# Shaping a minibinder interface against GldB

The target is the gliding motility lipoprotein GldB from Flavobacteriales.

Target sequence: MKNAAFLIVLLLFLSACKDDNQLENEISKIDVNVTIERFDLVYADAEPKDLPKLKQEYPFLFSERIPDSIWVERMQDTLQHELSGEVKSTFSNFGKEEDAIVSLFQHLKYYDRSFKVPRVITVTSDVDYRNKTIVTDTIVLISLDTYLGSEHHFYEGIQKFLTQNMKRSQIVSDLAANYAEQYILQDKPTTLLDDMVYFGKQLYFKDKMIPFASDADKIGYTEAQLAWAGENESEIWRYFIERELLFSTDNTLASRFIADAPFSKFYLELDSESPGRLGRYIGWQIVRAYMNTNDVPFMEMLQKNADEIFNNSKFKPRK

Starting binder sequence: MTRIEKIIEEDKEVVKDDDDAYIIVKMFLNAFGYDGEDDDNEELYEILKEMLEDFKRRKEEES

Modelled complex:
Amino acid sequence: MKNAAFLIVLLLFLSACKDDNQLENEISKIDVNVTIERFDLVYADAEPKDLPKLKQEYPFLFSERIPDSIWVERMQDTLQHELSGEVKSTFSNFGKEEDAIVSLFQHLKYYDRSFKVPRVITVTSDVDYRNKTIVTDTIVLISLDTYLGSEHHFYEGIQKFLTQNMKRSQIVSDLAANYAEQYILQDKPTTLLDDMVYFGKQLYFKDKMIPFASDADKIGYTEAQLAWAGENESEIWRYFIERELLFSTDNTLASRFIADAPFSKFYLELDSESPGRLGRYIGWQIVRAYMNTNDVPFMEMLQKNADEIFNNSKFKPRK
Amino acid sequence: MTRIEKIIEEDKEVVKDDDDAYIIVKMFLNAFGYDGEDDDNEELYEILKEMLEDFKRRKEEES
């Protein structure tokens, strides 16, 4: 009786006293076997005679609708050779990115016991910045040529609000965002708040899955943009409240505050100083506040609707 | 949504929910030069629809 009661109290005490450092140490011990398949290097060294073998080993990379003559032409293309050379040089050491991916998979396995480690394959994609990473249950693709560095000369002609995130530190952040889409329930969003909370959940997912990443890297801001958002959080919130934007169904609000853009559109003089996507930033603070004031399991929160999260968040902007 | 995104969403059971099919479609669009915007290239849309019909046929044969 005394030993059973003491053991029960000890178990409850250990559960209640778990801190962030102890949790992260526990997660780091989870066994995940990750192999990075450098298809970008294999393809860079490939010759036309290798094409049948590549198609056999990587059938999902070679649509049958594209004739072999086109694949051969691309293998021999001078611009493709230059692209492959830059990727090889930039990612000659992939160790930091591999470590971050291993940690992401350890966190995924900790919160989702059904998670199975996928194949991780790096490719070139002719700088397809609309699909920098692709995540499925069995395969993860990473387009290394979309992460060469924010100022890389291959990105000349791409707008700076896009290229600022075409850098190595965004690989794990983008992968985490792709995984978040698998866990976050959103069915027929109608209001600005619905969009804000959806992306707030995605960013909170990164708080849990990639806690080693900076807040700037999680949201894809520069440090200056993140500082601006924090310094103006109260003013942004007041604007949303006074203009009654949260529950508005005005379709233009997503383009003004949610979508990728050079800046957020308040239609005020400060617009050009602001970062884009400030609705995502505020949604993130709302979800953080909700989780700080409610005893809700992380994975269960991802299924909650926006109204419940907002109404129970007790959110108060900084300053 | 673009026409491409609408076509994929309408047949999500055979594309988005099938890992290999999803990757094949994405790699095809990239190789065809799709830049994420609607255009007037009807050949692209016709080929994509044919790819989706092929995936549907294969899925029926597996069941």

All structures and outcomes here are computed rather than measured, so experiments might show different effects on binding.

## The binder's second and third helices

The first mutant swaps M to E at position 51. When this swap enters the starting design, predicted binding declines. The binder's M51, on helix 3, rests against target R65. Glutamate might seem a natural partner for arginine, but the mutant has no reliably modelled pose. Methionine's flexible, nonpolar chain may suit this spot better than a charge. The starting design remains the current lead.

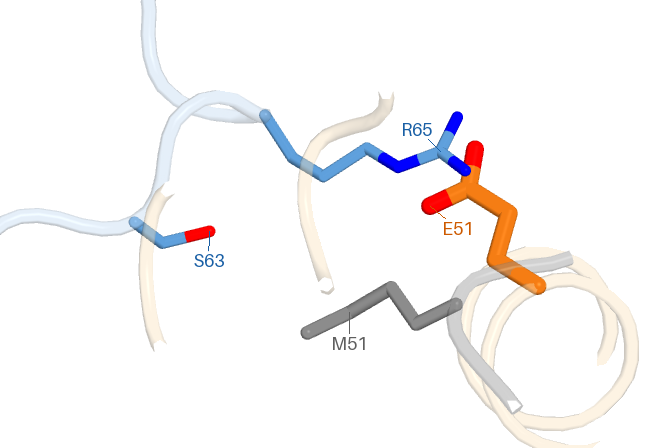
M to E at position 51, overlaid on the earlier pose, with the old side chain gray, the new one orange and target S63 and R65 blue. The close-ups each come from a single predicted structure, whose polar contacts are dashed; some don't hold up in repeat predictions, and the text doesn't count them.

Next come F to L at position 28 and D to G at position 35: a probable impairment. In the current lead, F28 on helix 2 lies against target S63, R65 and I66, while loop residue D35 makes a backbone hydrogen bond to target R130. The mutant cannot be placed with confidence, and this pair does not separate the two effects.

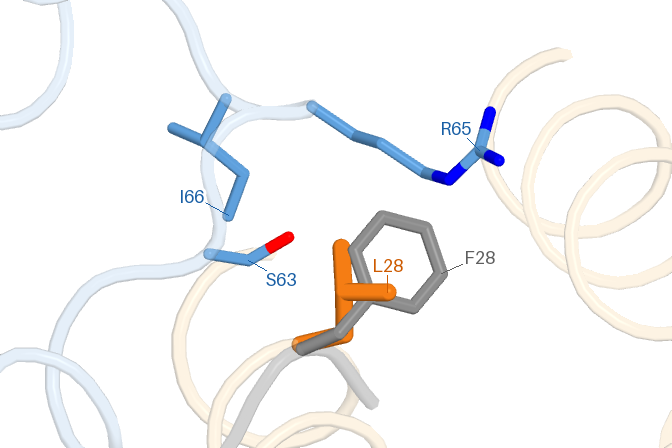
F to L at position 28, beside target S63, R65 and I66.

Relative to the current lead, a mutant with I to N at position 23 and K to N at position 26 is predicted to bind worse. Binder I23 nestles among target F60, T136 and I139, and binder K26 touches target I134 and hydrogen-bonds to N131. The new pose is uncertain, but short, polar asparagines plausibly cover this largely nonpolar surface poorly.

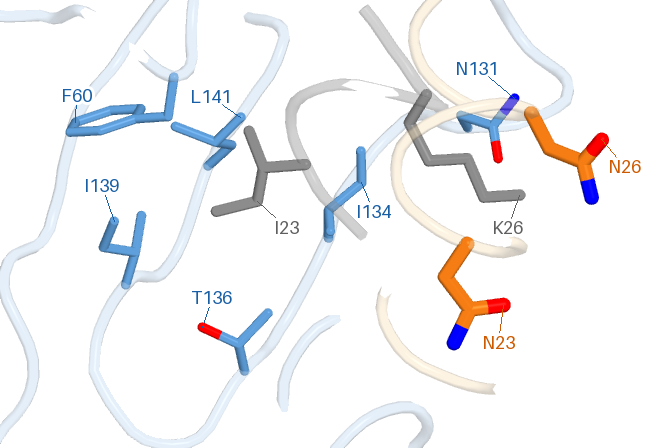
I to N at position 23 and K to N at position 26, overlaid on the earlier pose near target F60, N131, I134, T136 and I139.

Per the model, F to Y at position 28 probably impairs recognition of the target. Tyrosine adds only a hydroxyl to the ring that meets target S63, R65 and I66. That group may be awkward to accommodate, although there is no dependable pose to confirm it.

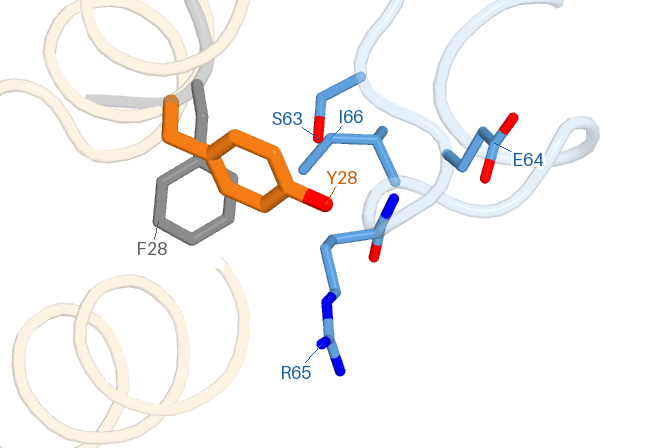
F to Y at position 28, overlaid on the earlier pose near target S63, E64, R65 and I66.

When I replaces F at position 28 of the current lead, predicted binding declines. Isoleucine is still hydrophobic, but it branches close to the backbone. No trustworthy contacts emerge, so we can only infer that nonpolar character alone is not enough beside target S63, R65 and I66.

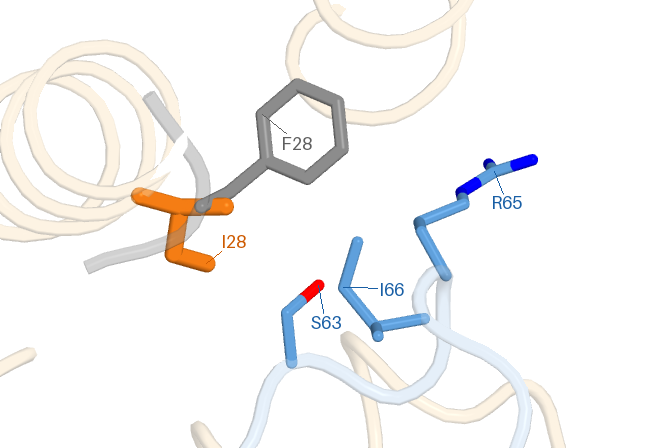
F to I at position 28, overlaid on the earlier pose near target S63, R65 and I66.

For M to D at position 51, the computed verdict is a probable impairment. As with glutamate, an acid replaces the methionine lying against target R65, and the pose becomes uncertain. Together these mutants suggest that a nearby arginine is not reason enough to add negative charge.

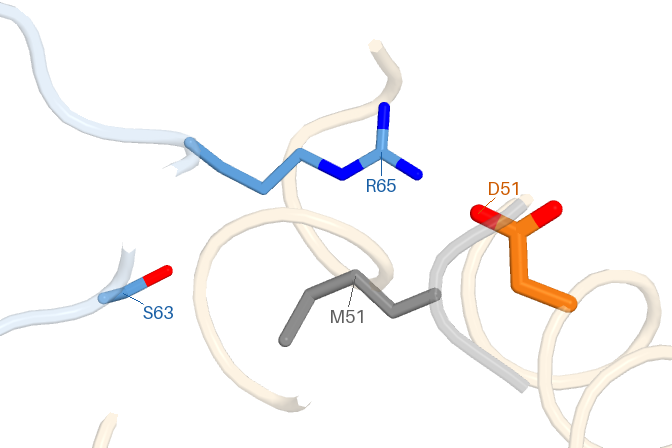
M to D at position 51, overlaid on the earlier pose near target S63 and R65.

Compared with the current lead, I to L at position 24 plus E to K at position 50 is expected to bind worse. Binder I24 touches target F60 and S63, while binder E50 forms a salt bridge and a backbone hydrogen bond with target R65. Lysine would put like charges together, a plausible cost, but the pose is unresolved and neither swap is tested alone.

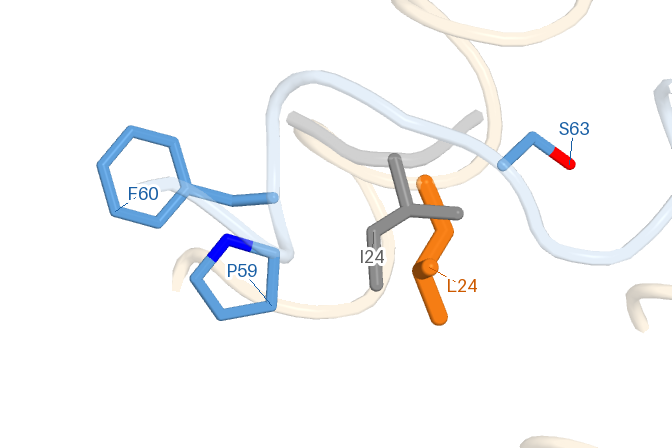
I to L at position 24, overlaid on the earlier pose near target P59, F60 and S63.

According to the model, F to L at position 28 by itself probably impairs recognition. What becomes of the contacts with target S63, R65 and I66 is unclear. This does show that the leucine is enough to cause a predicted loss without the glycine at position 35.

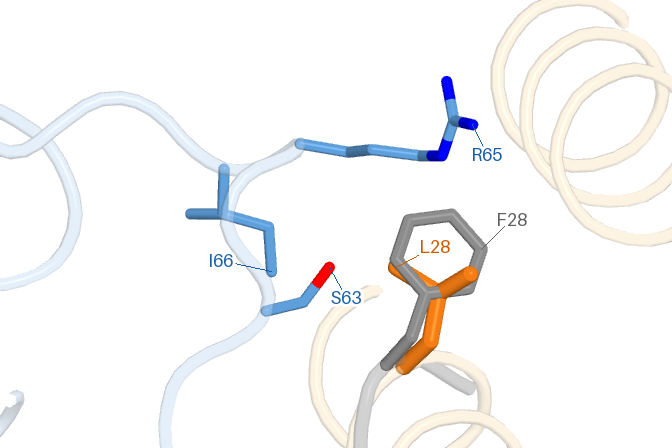
F to L at position 28, with target S63, R65 and I66.

## The binder loop beside target R130

When E to I at position 37 is introduced, modelled binding declines. Binder E37 forms a salt bridge with target R130, which isoleucine cannot do. Losing that pairing is a reasonable explanation, though the mutant settles into no convincing pose.

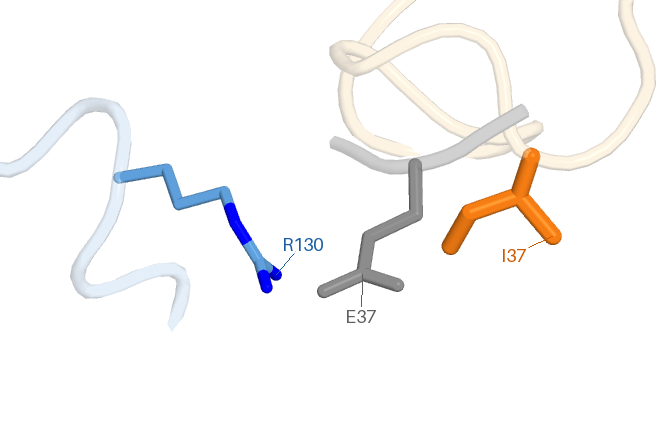
E to I at position 37, beside target R130.

D to W at position 35: a probable impairment in the model. Binder D35 bonds to target R130 through its backbone, which tryptophan could in principle also do. With no reliable new pose, the contacts leave this result unexplained. The starting design is still the current lead.

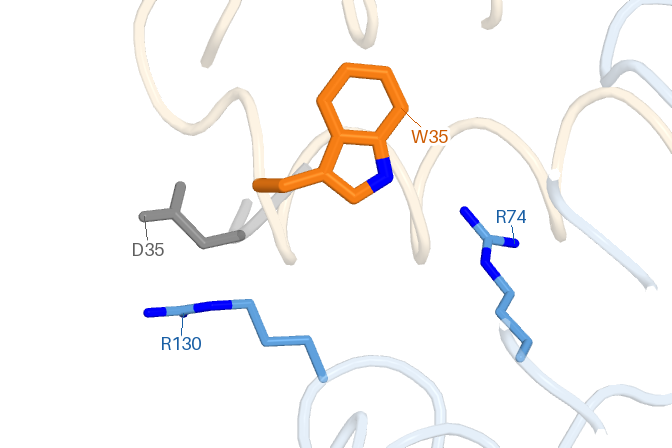
D to W at position 35, overlaid on the earlier pose near target R74 and R130.

## Along the contact face of helix 2

Relative to the current lead, I to L at position 24 together with A to I at position 31 is predicted to bind better. Binder L24 keeps the contacts with target F60 and S63. Binder I31 still meets target I66 and W71, and leans against R74 where alanine made a backbone hydrogen bond. Elsewhere, binder D20 gains target F60, and binder Y22 gains target T136. The larger side chain at 31 may fill space better, but neither swap can take sole credit. Both carry forward into the current lead.

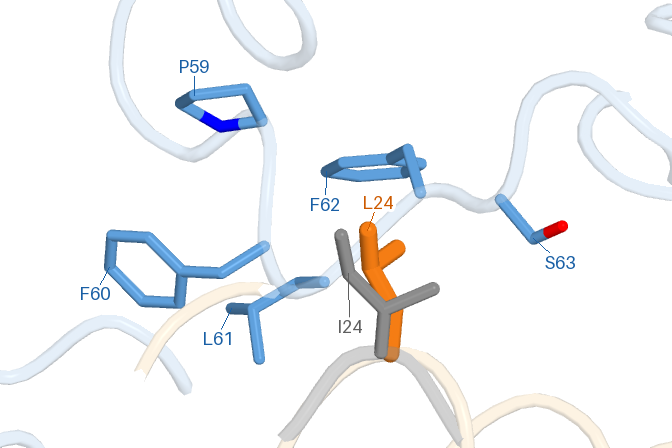
I to L at position 24, beside target P59, F60, L61, F62 and S63.

Per the model, D to E at position 20 probably enhances recognition, and by a large margin. Both acids touch target F60, and binder Y22 actually loses its contact with target I134, so the contacts do not explain the gain. Perhaps the extra methylene lets the chain lie against the ring while holding its charge farther out in water. This mutant becomes the current lead.

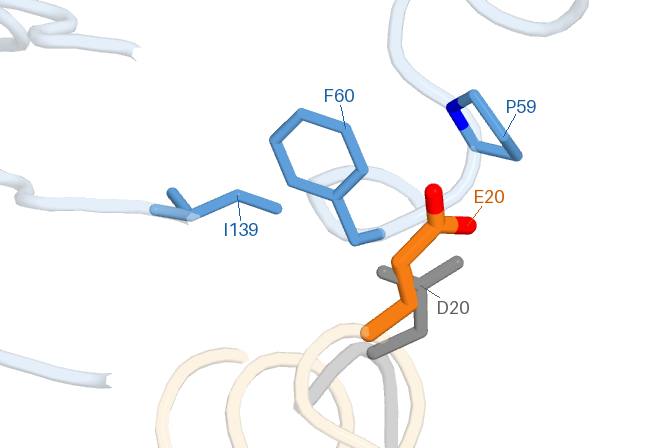
D to E at position 20, beside target P59, F60 and I139.

When E to I at position 20 and D to E at position 35 enter the current lead, predicted binding declines. Binder I20 still touches target F60. Binder E35 rests against target R130 and makes a backbone hydrogen bond to it, where D35 only grazed it. Contacts also appear elsewhere, including a salt bridge from binder R58 to target E64. These additions do not account for the decline, and neither swap is kept.

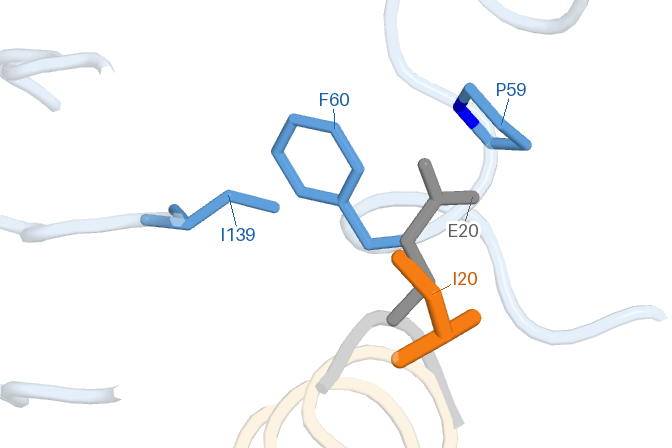
E to I at position 20, beside target P59, F60 and I139.

D to Q at position 19 with M to L at position 27: a probable impairment, and a large one. Binder D19 hydrogen-bonds to target T136 and T138 and to the backbone of D137 and T138. Glutamine keeps the bonds to T136 and D137 but loses those to T138. Binder L27 retains target L61 but, unlike methionine, does not reach L141. Either the thinner hydrogen-bond network or the shorter nonpolar reach could be responsible.

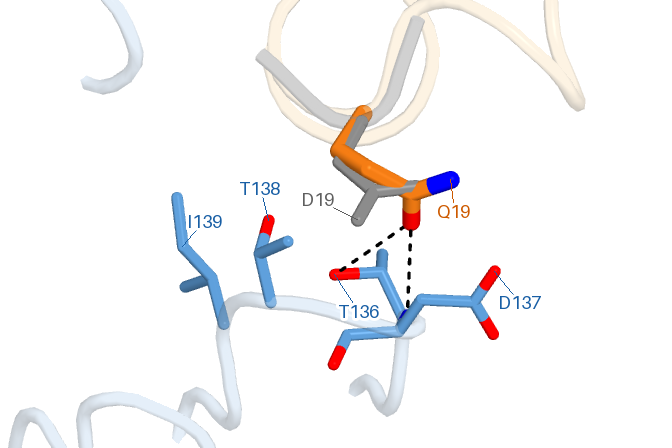
D to Q at position 19, beside target T136, D137, T138 and I139.

Against the current lead, L to M at position 24 plus F to Y at position 28 is expected to bind worse. Binder M24 still meets target F60 and S63. Binder Y28 adds a hydrogen bond to target S63 and trades contact with I66 for R65. Meanwhile binder I31 loses target I66 and W71, and target L141 passes from binder M27 to I23. Disturbed packing may outweigh the new hydrogen bond, and the current lead stands.

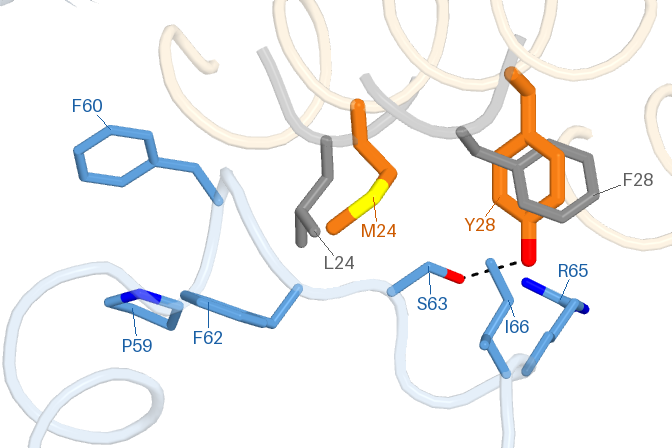
L to M at position 24 and F to Y at position 28, beside target F60, S63, R65 and I66.

In the model, F to A at position 28 probably enhances recognition. Phenylalanine lies against target S63 and I66, whereas alanine only brushes I66. Its neighbours adjust: binder L24 gains target F62, and binder I31 exchanges target I66 for I70 and forms a backbone hydrogen bond to R74. Binder E50 loses its salt bridge with target R65. Removing the ring may let the helix settle in a way that leucine, isoleucine and tyrosine do not, although those were tried in different sequence backgrounds. The alanine is kept.

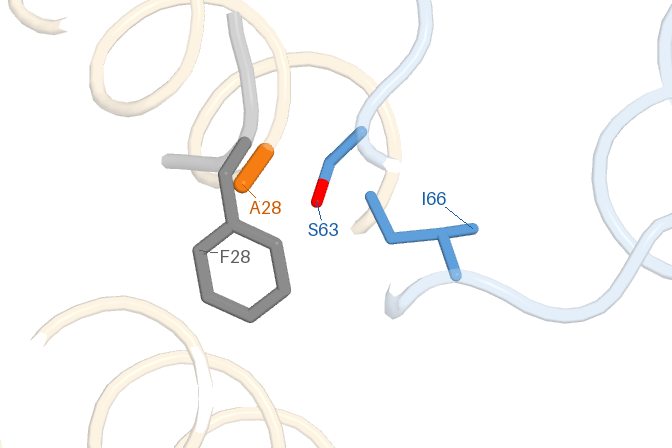
F to A at position 28, beside target S63 and I66.

## The whole interface

The best design overall carries E20, L24, A28 and I31. It is predicted to bind far better than the start, with a confidently modelled interface.

Final binder sequence: MTRIEKIIEEDKEVVKDDDEAYILVKMALNIFGYDGEDDDNEELYEILKEMLEDFKRRKEEES

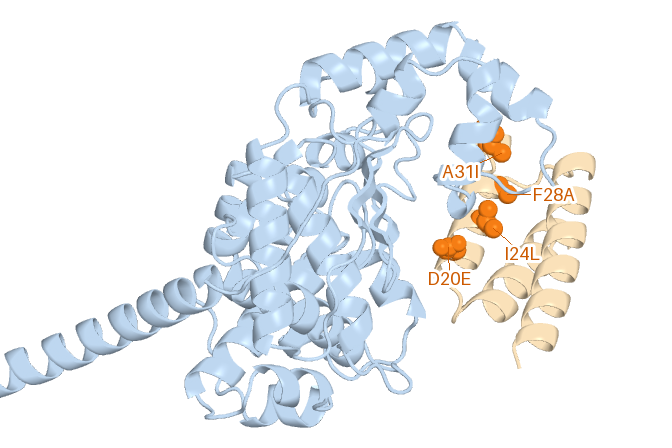
The final complex, with the target pale blue, the binder pale orange and the side chains that differ from the start as orange spheres.

The predictions favor a binder whose helix 2 presents a nonpolar face. Binder I23, L24 and M27 together cover target F60, L61, F62, I139 and L141, while binder I31 and F32 cover target I66, I70 and W71. Between these groups, position 28 does best with a small alanine, at least alongside the other retained swaps.

Polar residues frame that face. The favored design has a short hydrogen-bonding acid, D19, at the target's T136 to T138 loop, and a longer acid, E20, by target F60. Binder K26 and N30 hydrogen-bond to target N131 and S125, respectively. On helix 3, M51 offers target R65 a nonpolar surface, and D54 supplies the salt bridge.

The predictions disfavor acids at binder position 51 and leucine, isoleucine or tyrosine at 28. Tryptophan at 35 and isoleucine at 37 also fare worse in the starting design, although that loop lies outside the final contacts. Asparagines at 23 and 26, lysine at 50, isoleucine at 20, and especially glutamine at 19 with leucine at 27 deserve caution, but the evidence against them comes only from paired swaps.